Scientist: The target is an anti-sigma factor antagonist from Leptospiraceae, possibly a single domain of it: MKIKVTTKNDVHIIKIEGPIKAGNEFELGQKIEEYISKGDVPKFIIDLKKVPFINSAGLGMFLNIYKHIDGLKGRMVFTNLNSDIENLMEITKLASIFEIYKTLEEALESFEY

The starting minibinder is: SGTAAEDAAETEEIGKVEYKDAASLRKAMGRMIKILKRRVKKVKKNKEMLKMFVKALEDLAEDPDASEKYLRMGLQQLIDLFNDFLKN

Predicted structure:
């Protein structure tokens, strides 16, 4: 799994390449936690464009991070989900909890003042 | 009848079956949900997250309008929850 982080106007864009599953989700979570520790109100875009698959372990990791960020009055949003990941979020009811945007551009616009 | 080894064996048997209709998928989901509810009561780590996922998938299994595609996905997620969090 490859993780690239770009920061734009205090928004951390986390670009992930490869599957998110039991065994590698911890590394991703630790990476995101490092950025939470660095700053003020945490703002993240999780770009899933190159993620073919997430299982429940990966979703659980994101939910735990979401709760942490929400407790700090921050925002974490998702973008570029494939149809399998969209369906997974629907059946687990995470689509009603997570903010999901179709494109990176729409996700960035959601952080406009 | 409710031991960790028995639950693991039943989960494996459920995962080996090819389910041909919504009724058989719902029945298999019900079997997995019973296993998961017993196992989740005994864990200390991730308990609330696991309860939330099990509840969501239980609601899916009870939704009369759920598609076979969603029921297949739901059954696989119940099996994955057991194997990823509850097997040991």
């Amino acid at each position: 799994m490859k993780i690239k982080v770009t920061t734009k106007n205090d928004v951390h864009i986390i670009k992930i390449e490869g599957p998110i599953k039991a065994g590698n989700e911890f590394e991703l979570g630790q990476k995101i936690e490092e950025y939470i520790s660095k700053g003020d109100v945490p703002k993240f875009i999780i770009d899933l464009k190159k993620v073919p698959f997430i299982n429940s372990a990966g979703l659980g990791m994101f939910l735990n991070i979401y709760k942490h960020i929400d407790g700090l009055k921050g925002r974490m949003v998702f973008t570029n989900l494939n149809s399998d990941i969209e369906n997974l979020m629907e059946i687990t009811k995470l689509a009603s909890i997570f903010e999901i945007y179709k494109t990176l551009e729409e996700a960035l616009e959601s952080f406009e003042y | 009848s409710g031991t960790a080894a028995e639950d693991a064996a039943e989960t494996e048997e459920i995962g080996k079956v090819e389910y041909k209709d919504a009724a058989s998928l719902r029945k298999a989901m019900g079997r997995m949900i019973k296993i998961l509810k017993r196992r989740v009561k005994k864990v200390k780590k991730n308990k609330e997250m696991l309860k939330m996922f099990v509840k969501a998938l239980e609601d899916l299994a009870e939704d009369p309008d759920a598609s076979e595609k969603y029921l297949r996905m739901g059954l696989q997620q119940l099996i994955d929850l057991f194997n990823d969090f509850l097997k040991n």

Colleague: Every structure here, and every gain, loss or lack of change, is computed rather than measured.

Scientist: What does the binder replacement F85I do?

Colleague: It is expected to reduce affinity sharply. Phe85, in binder helix 4, rests against target Ala57, whereas the mutant cannot be placed reliably on the target. Shorter, branched isoleucine may be a poor substitute for a flat ring there.

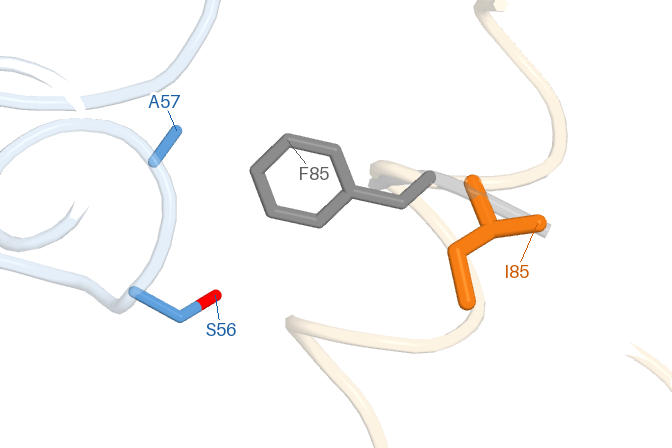
F85I near target Ser56 and Ala57, with the old side chain gray, the new one orange and target residues blue. Throughout, dashed lines are the polar contacts of just the one model drawn; a bond that most other predictions lack is treated as absent in the text.

Scientist: And E68L with F85Y?

Colleague: The modelled interaction gets stronger, making this mutant the reference, the design to beat. Tyr85 keeps the ring against target Ala57 and adds a hydrogen bond to that residue's backbone. Position 68, also in helix 4, has no consistent target contact either way. Tyrosine is the likelier contributor, but the replacements aren't separated.

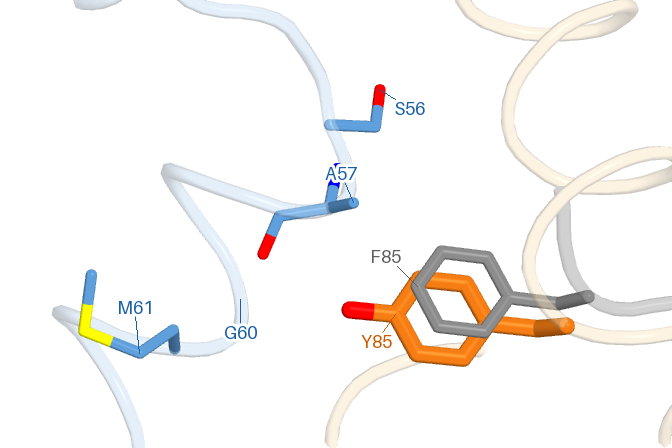
F85Y beside target Ser56, Ala57, Gly60 and Met61.

Scientist: What about G74W and D84T, both in helix 4?

Colleague: Predicted affinity falls steeply, and no dependable complex emerges. In the reference, binder Gly74 grazes target Ile91, while binder Asp84 touches target Ala22 and Ala57 and hydrogen-bonds to Asn55. Tryptophan may be too bulky, or threonine may lose that bond.

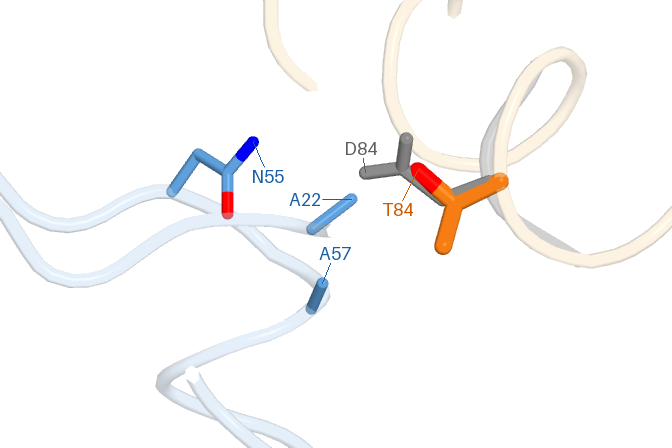
D84T laid onto the reference pose, with target Ala22, Asn55 and Ala57.

Scientist: Suppose we combine D84N with Y85F?

Colleague: The modelled interaction gets weaker. Binder Asn84 hydrogen-bonds to target Ser56 instead of Asn55 and leaves Ala22. Binder Phe85 still touches target Ala57 but lacks the hydroxyl to bond with its backbone. Either change in polar contacts could matter.

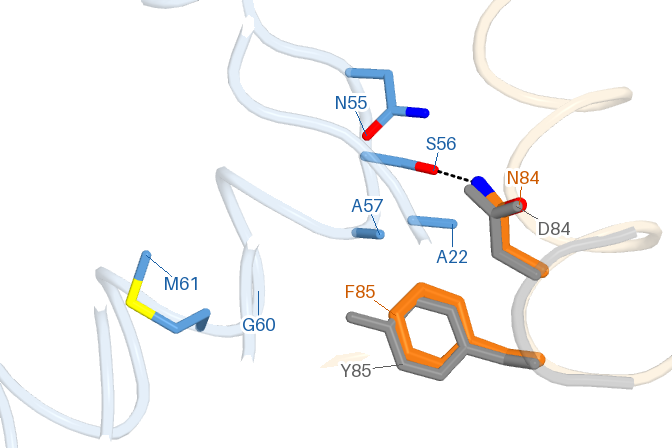
D84N and Y85F with target Ala22, Asn55, Ser56, Ala57, Gly60 and Met61.

Scientist: How does D80L fare?

Colleague: A large drop in affinity is expected. Either side chain at this helix 4 position only brushes target Asn55 and Ser56. However, binder Gln77 loses its bond to the Ser56 backbone, and binder Asp84 stops touching target Ala22 and Ala57. A greasy residue may unsettle this polar neighborhood.

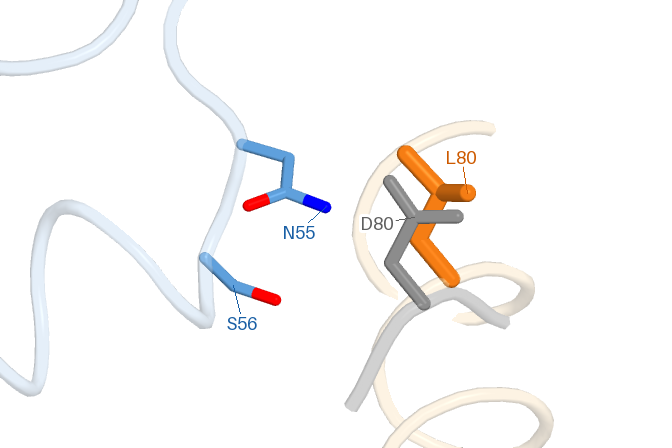
D80L next to target Asn55 and Ser56.

Scientist: What happens with E48P and Q77H?

Colleague: They are expected to reduce affinity. Binder Gln77 hydrogen-bonds to target Ser56 and touches Leu88; histidine touches both without those bonds. Contacts from binder Phe53 to target Gly60 and binder Asp84 to target Ala22 also disappear. Position 48 stays out of steady contact, but proline could distort helix 3, so the cause is unclear.

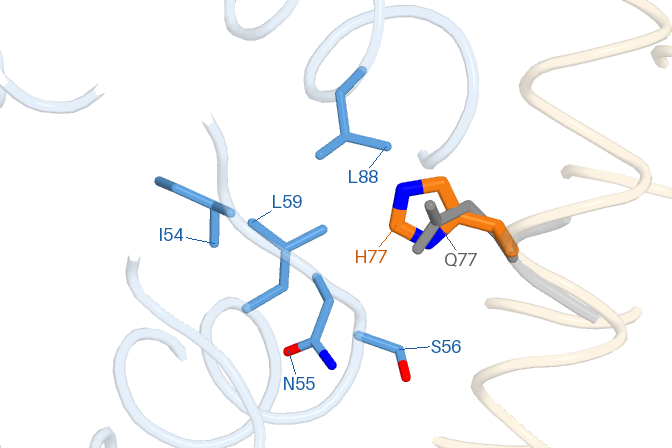
Q77H with target Ile54, Asn55, Ser56, Leu59 and Leu88.

Scientist: And L57I plus D59N, in helix 3?

Colleague: The modelled interaction gets much weaker, with no trustworthy binding arrangement. Binder Leu57 normally meets target Ile91, and binder Asp59 forms a salt bridge with target Lys93. Asparagine removes the charge and isoleucine moves the branch toward the backbone; either could be costly.

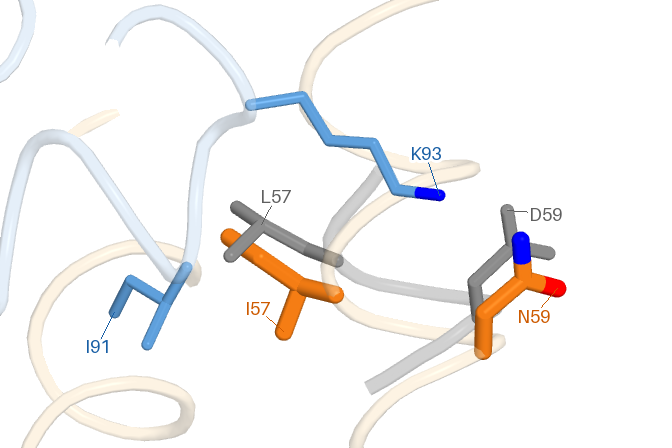
D59N and L57I with target Ile91 and Lys93.

Scientist: What if that helix carries A56L and L60A?

Colleague: Affinity is expected to decline greatly. In the reference, binder Ala56 nestles against target Thr92 and Lys93, and binder Leu60 covers target Ile91. The mutant's placement is uncertain, but it plausibly crowds one spot while leaving a gap at the other.

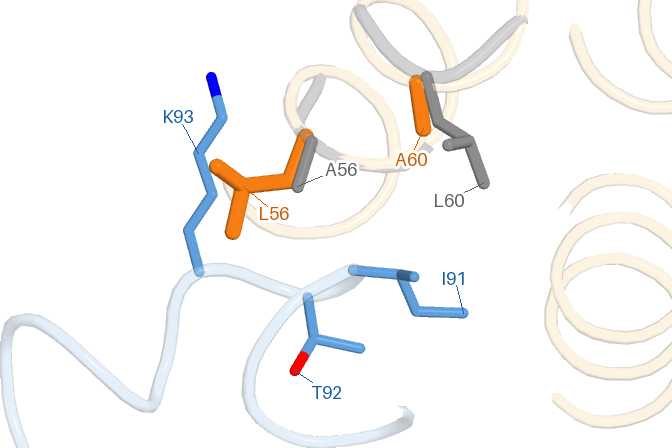
A56L and L60A laid onto the reference pose, with target Ile91, Thr92 and Lys93.

Scientist: How about M49W?

Colleague: Predicted binding weakens. Met49, in helix 3, lies against target Gly60. Tryptophan also reaches target Leu59, Leu63 and Leu94 and bonds to the Ser56 backbone. Yet despite some new contacts nearby, binder Met52 loses target Leu63, and binder Phe53 loses target Leu59 and Gly60. The large ring seems to displace its neighbors.

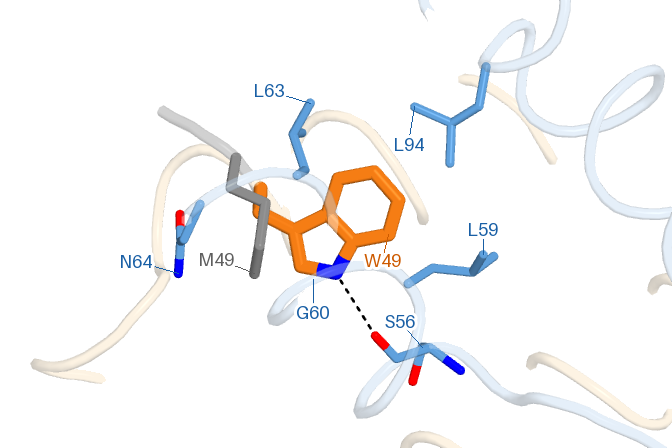
M49W among target Ser56, Leu59, Gly60, Leu63, Asn64 and Leu94.

Scientist: And M49E together with Y70L?

Colleague: That pair is expected to reduce affinity substantially. Binder Glu49 leaves target Gly60 and only skims Leu63 and Asn64, so charge may suit this largely nonpolar patch poorly. In helix 4, Leu70 still touches target Asn87 and Ile91 but loses tyrosine's hydrogen bond to Asn87. A new salt bridge from binder Lys69 to target Asp84 doesn't compensate.

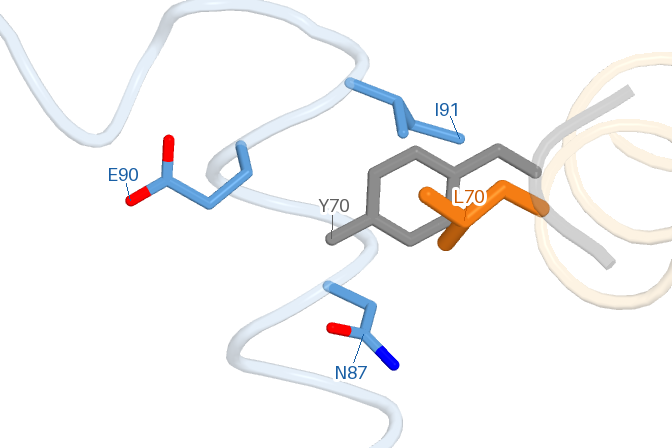
Y70L with target Asn87, Glu90 and Ile91.

Scientist: What do F53Y and M73Y give?

Colleague: A far weaker modelled interaction, without a credible docked structure. Phe53 in binder helix 3 fits among target Leu59, Gly60, Thr92 and Leu94, where an added hydroxyl might be buried without a partner. Met73 in helix 4 lies along target Asn87, Leu88 and Ile91, where a rigid ring might not fit.

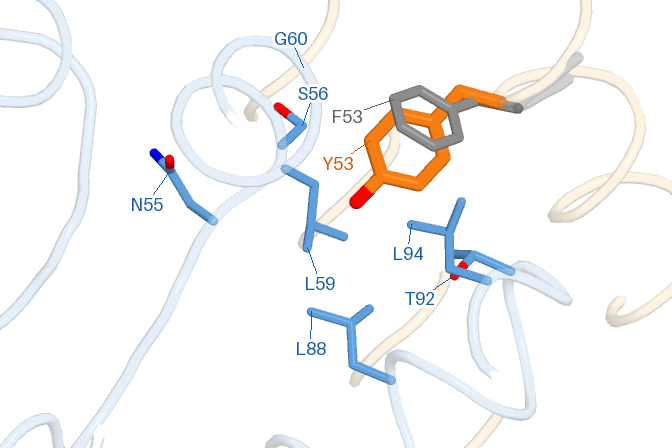
F53Y with target Asn55, Ser56, Leu59, Gly60, Leu88, Thr92 and Leu94.

Scientist: What about A56T with D84E?

Colleague: Expected affinity drops heavily, and the binder's position becomes uncertain. Threonine adds bulk where alanine meets target Thr92 and Lys93. Glutamate keeps the charge but may overshoot target Asn55. Both positions might need short side chains, though neither is changed alone.

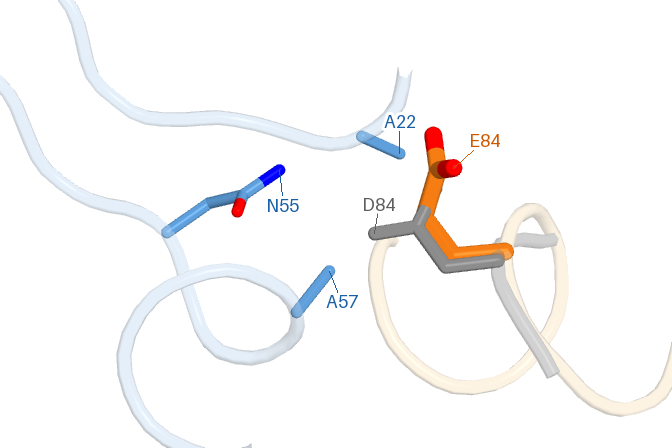
D84E near target Ala22, Asn55 and Ala57.

Scientist: And K69N with G74W?

Colleague: The modelled interaction gets much weaker, and no convincing complex forms. In the reference, binder Lys69 only lightly touches target Asp84 and Asn87. Both mutants containing Trp74 fare this way, suggesting little room beside target Ile91, although each carries a second replacement.

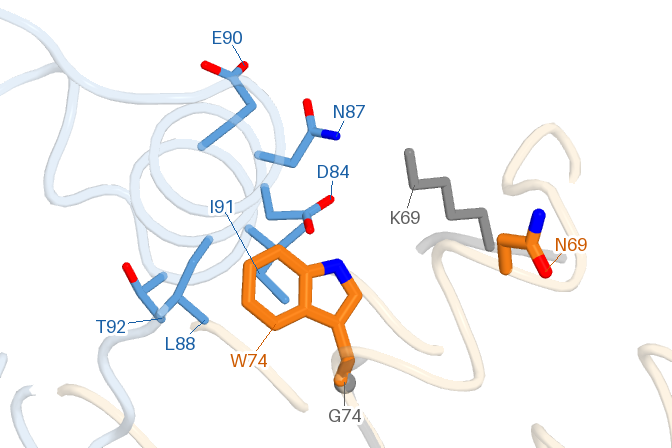
G74W and K69N laid onto the reference pose, with target Asp84, Asn87, Leu88, Glu90, Ile91 and Thr92.

Scientist: How do E48R and D59L fare?

Colleague: They are expected to reduce affinity severely, leaving the docking unresolved. Binder Glu48 has no lasting target contact, whereas leucine at 59 cannot form the salt bridge to target Lys93. With the D59N mutant, this points to that charge pair mattering, without isolating it.

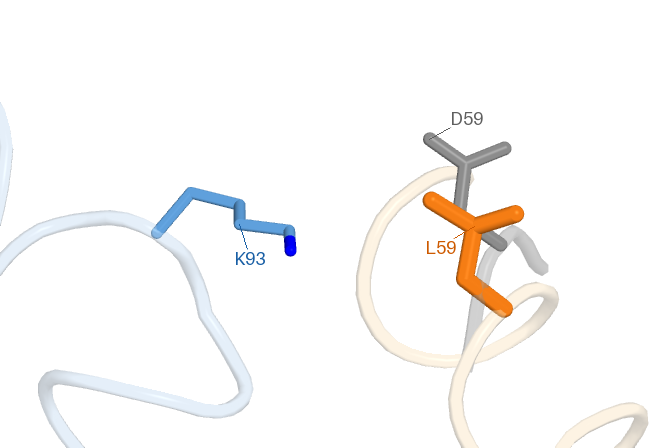
D59L beside target Lys93.

Scientist: What does Y70K do?

Colleague: It is expected to enhance affinity, and becomes the reference. Binder Lys70 gives up the hydrogen bond to target Asn87 for a salt bridge with Glu90, while still touching Ile91. Binder Lys69 pairs with target Asp84, and binder Met73 shifts from target Ile91 toward that aspartate. The Lys69 bridge also appears in the Y70L mutant, so reaching Glu90 may be lysine's particular advantage.

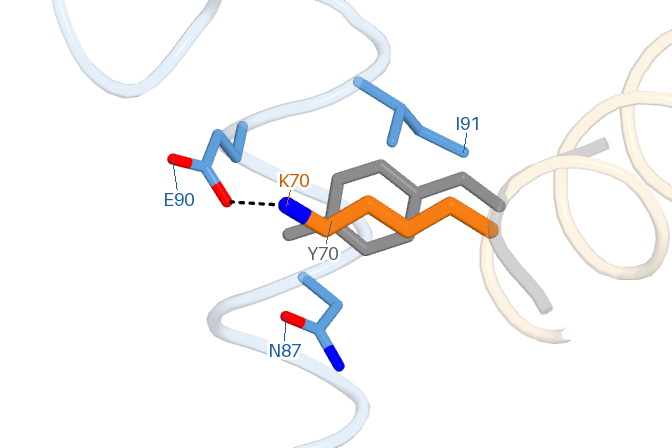
Y70K with target Asn87, Glu90 and Ile91.

Scientist: And K55E with Q77V?

Colleague: The modelled interaction gets stronger, so both are kept. Position 55 in helix 3 makes no regular target contact before or after. Binder Val77 loses glutamine's bond to the target Ser56 backbone and only grazes Ser56, Leu88, Ile91 and Thr92. Meanwhile, binder Asp80 gains a backbone hydrogen bond to target Ser56, and binder Asp84 bonds to the target Ala57 backbone, though binder Phe53 and Leu57 each lose a contact. The smaller valine may let helix 4 settle differently, but Glu55 could also contribute.

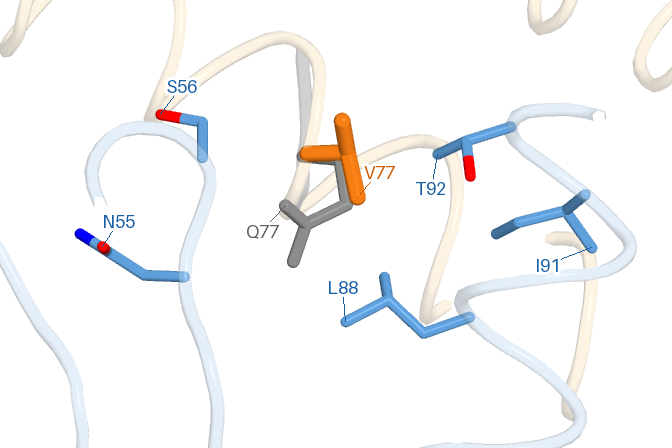
Q77V with target Asn55, Ser56, Leu88, Ile91 and Thr92.

Scientist: Which design is best overall?

Colleague: That mutant, carrying K55E, E68L, Y70K, Q77V and F85Y. Its complex is confidently modelled, and its predicted binding is far stronger than the starting design's. Its sequence is: SGTAAEDAAETEEIGKVEYKDAASLRKAMGRMIKILKRRVKKVKKNKEMLKMFVEALEDLAEDPDASLKKLRMGLQVLIDLFNDYLKN

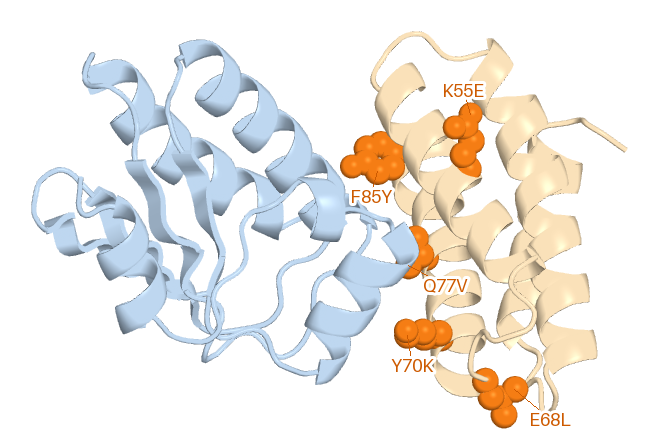
The final complex, target pale blue and binder pale orange, with side chains that differ from the start as orange spheres.

Scientist: So what does this target want from a binder?

Colleague: The predictions favor a close-fitting nonpolar core. From binder helix 3, Met49, Met52 and Phe53 cover the target patch around Leu59, Gly60, Leu63 and Leu94, while small Ala56, Leu57 and Leu60 meet target Ile91 to Lys93. From helix 4, flexible Met73 lies over target Leu88 and Ile91.

Around that core, they favor complementary charges: binder Asp59 for target Lys93, binder Lys69 for target Asp84, and binder Lys70 for target Glu90. Near target Asn55 to Ala57, they favor binder aspartates at 80 and 84, Leu81, and an aromatic ring at 85. Tyr85's hydrogen bond is absent from the final model, and position 77 evidently needs no such bond.

The clearest things to avoid are tryptophan at binder position 49, leucine at 80 and isoleucine at 85. Paired replacements also caution against bulk at 56 or 74, charge at 49, tyrosine at 53 or 73, and giving up aspartate at 59 or 84.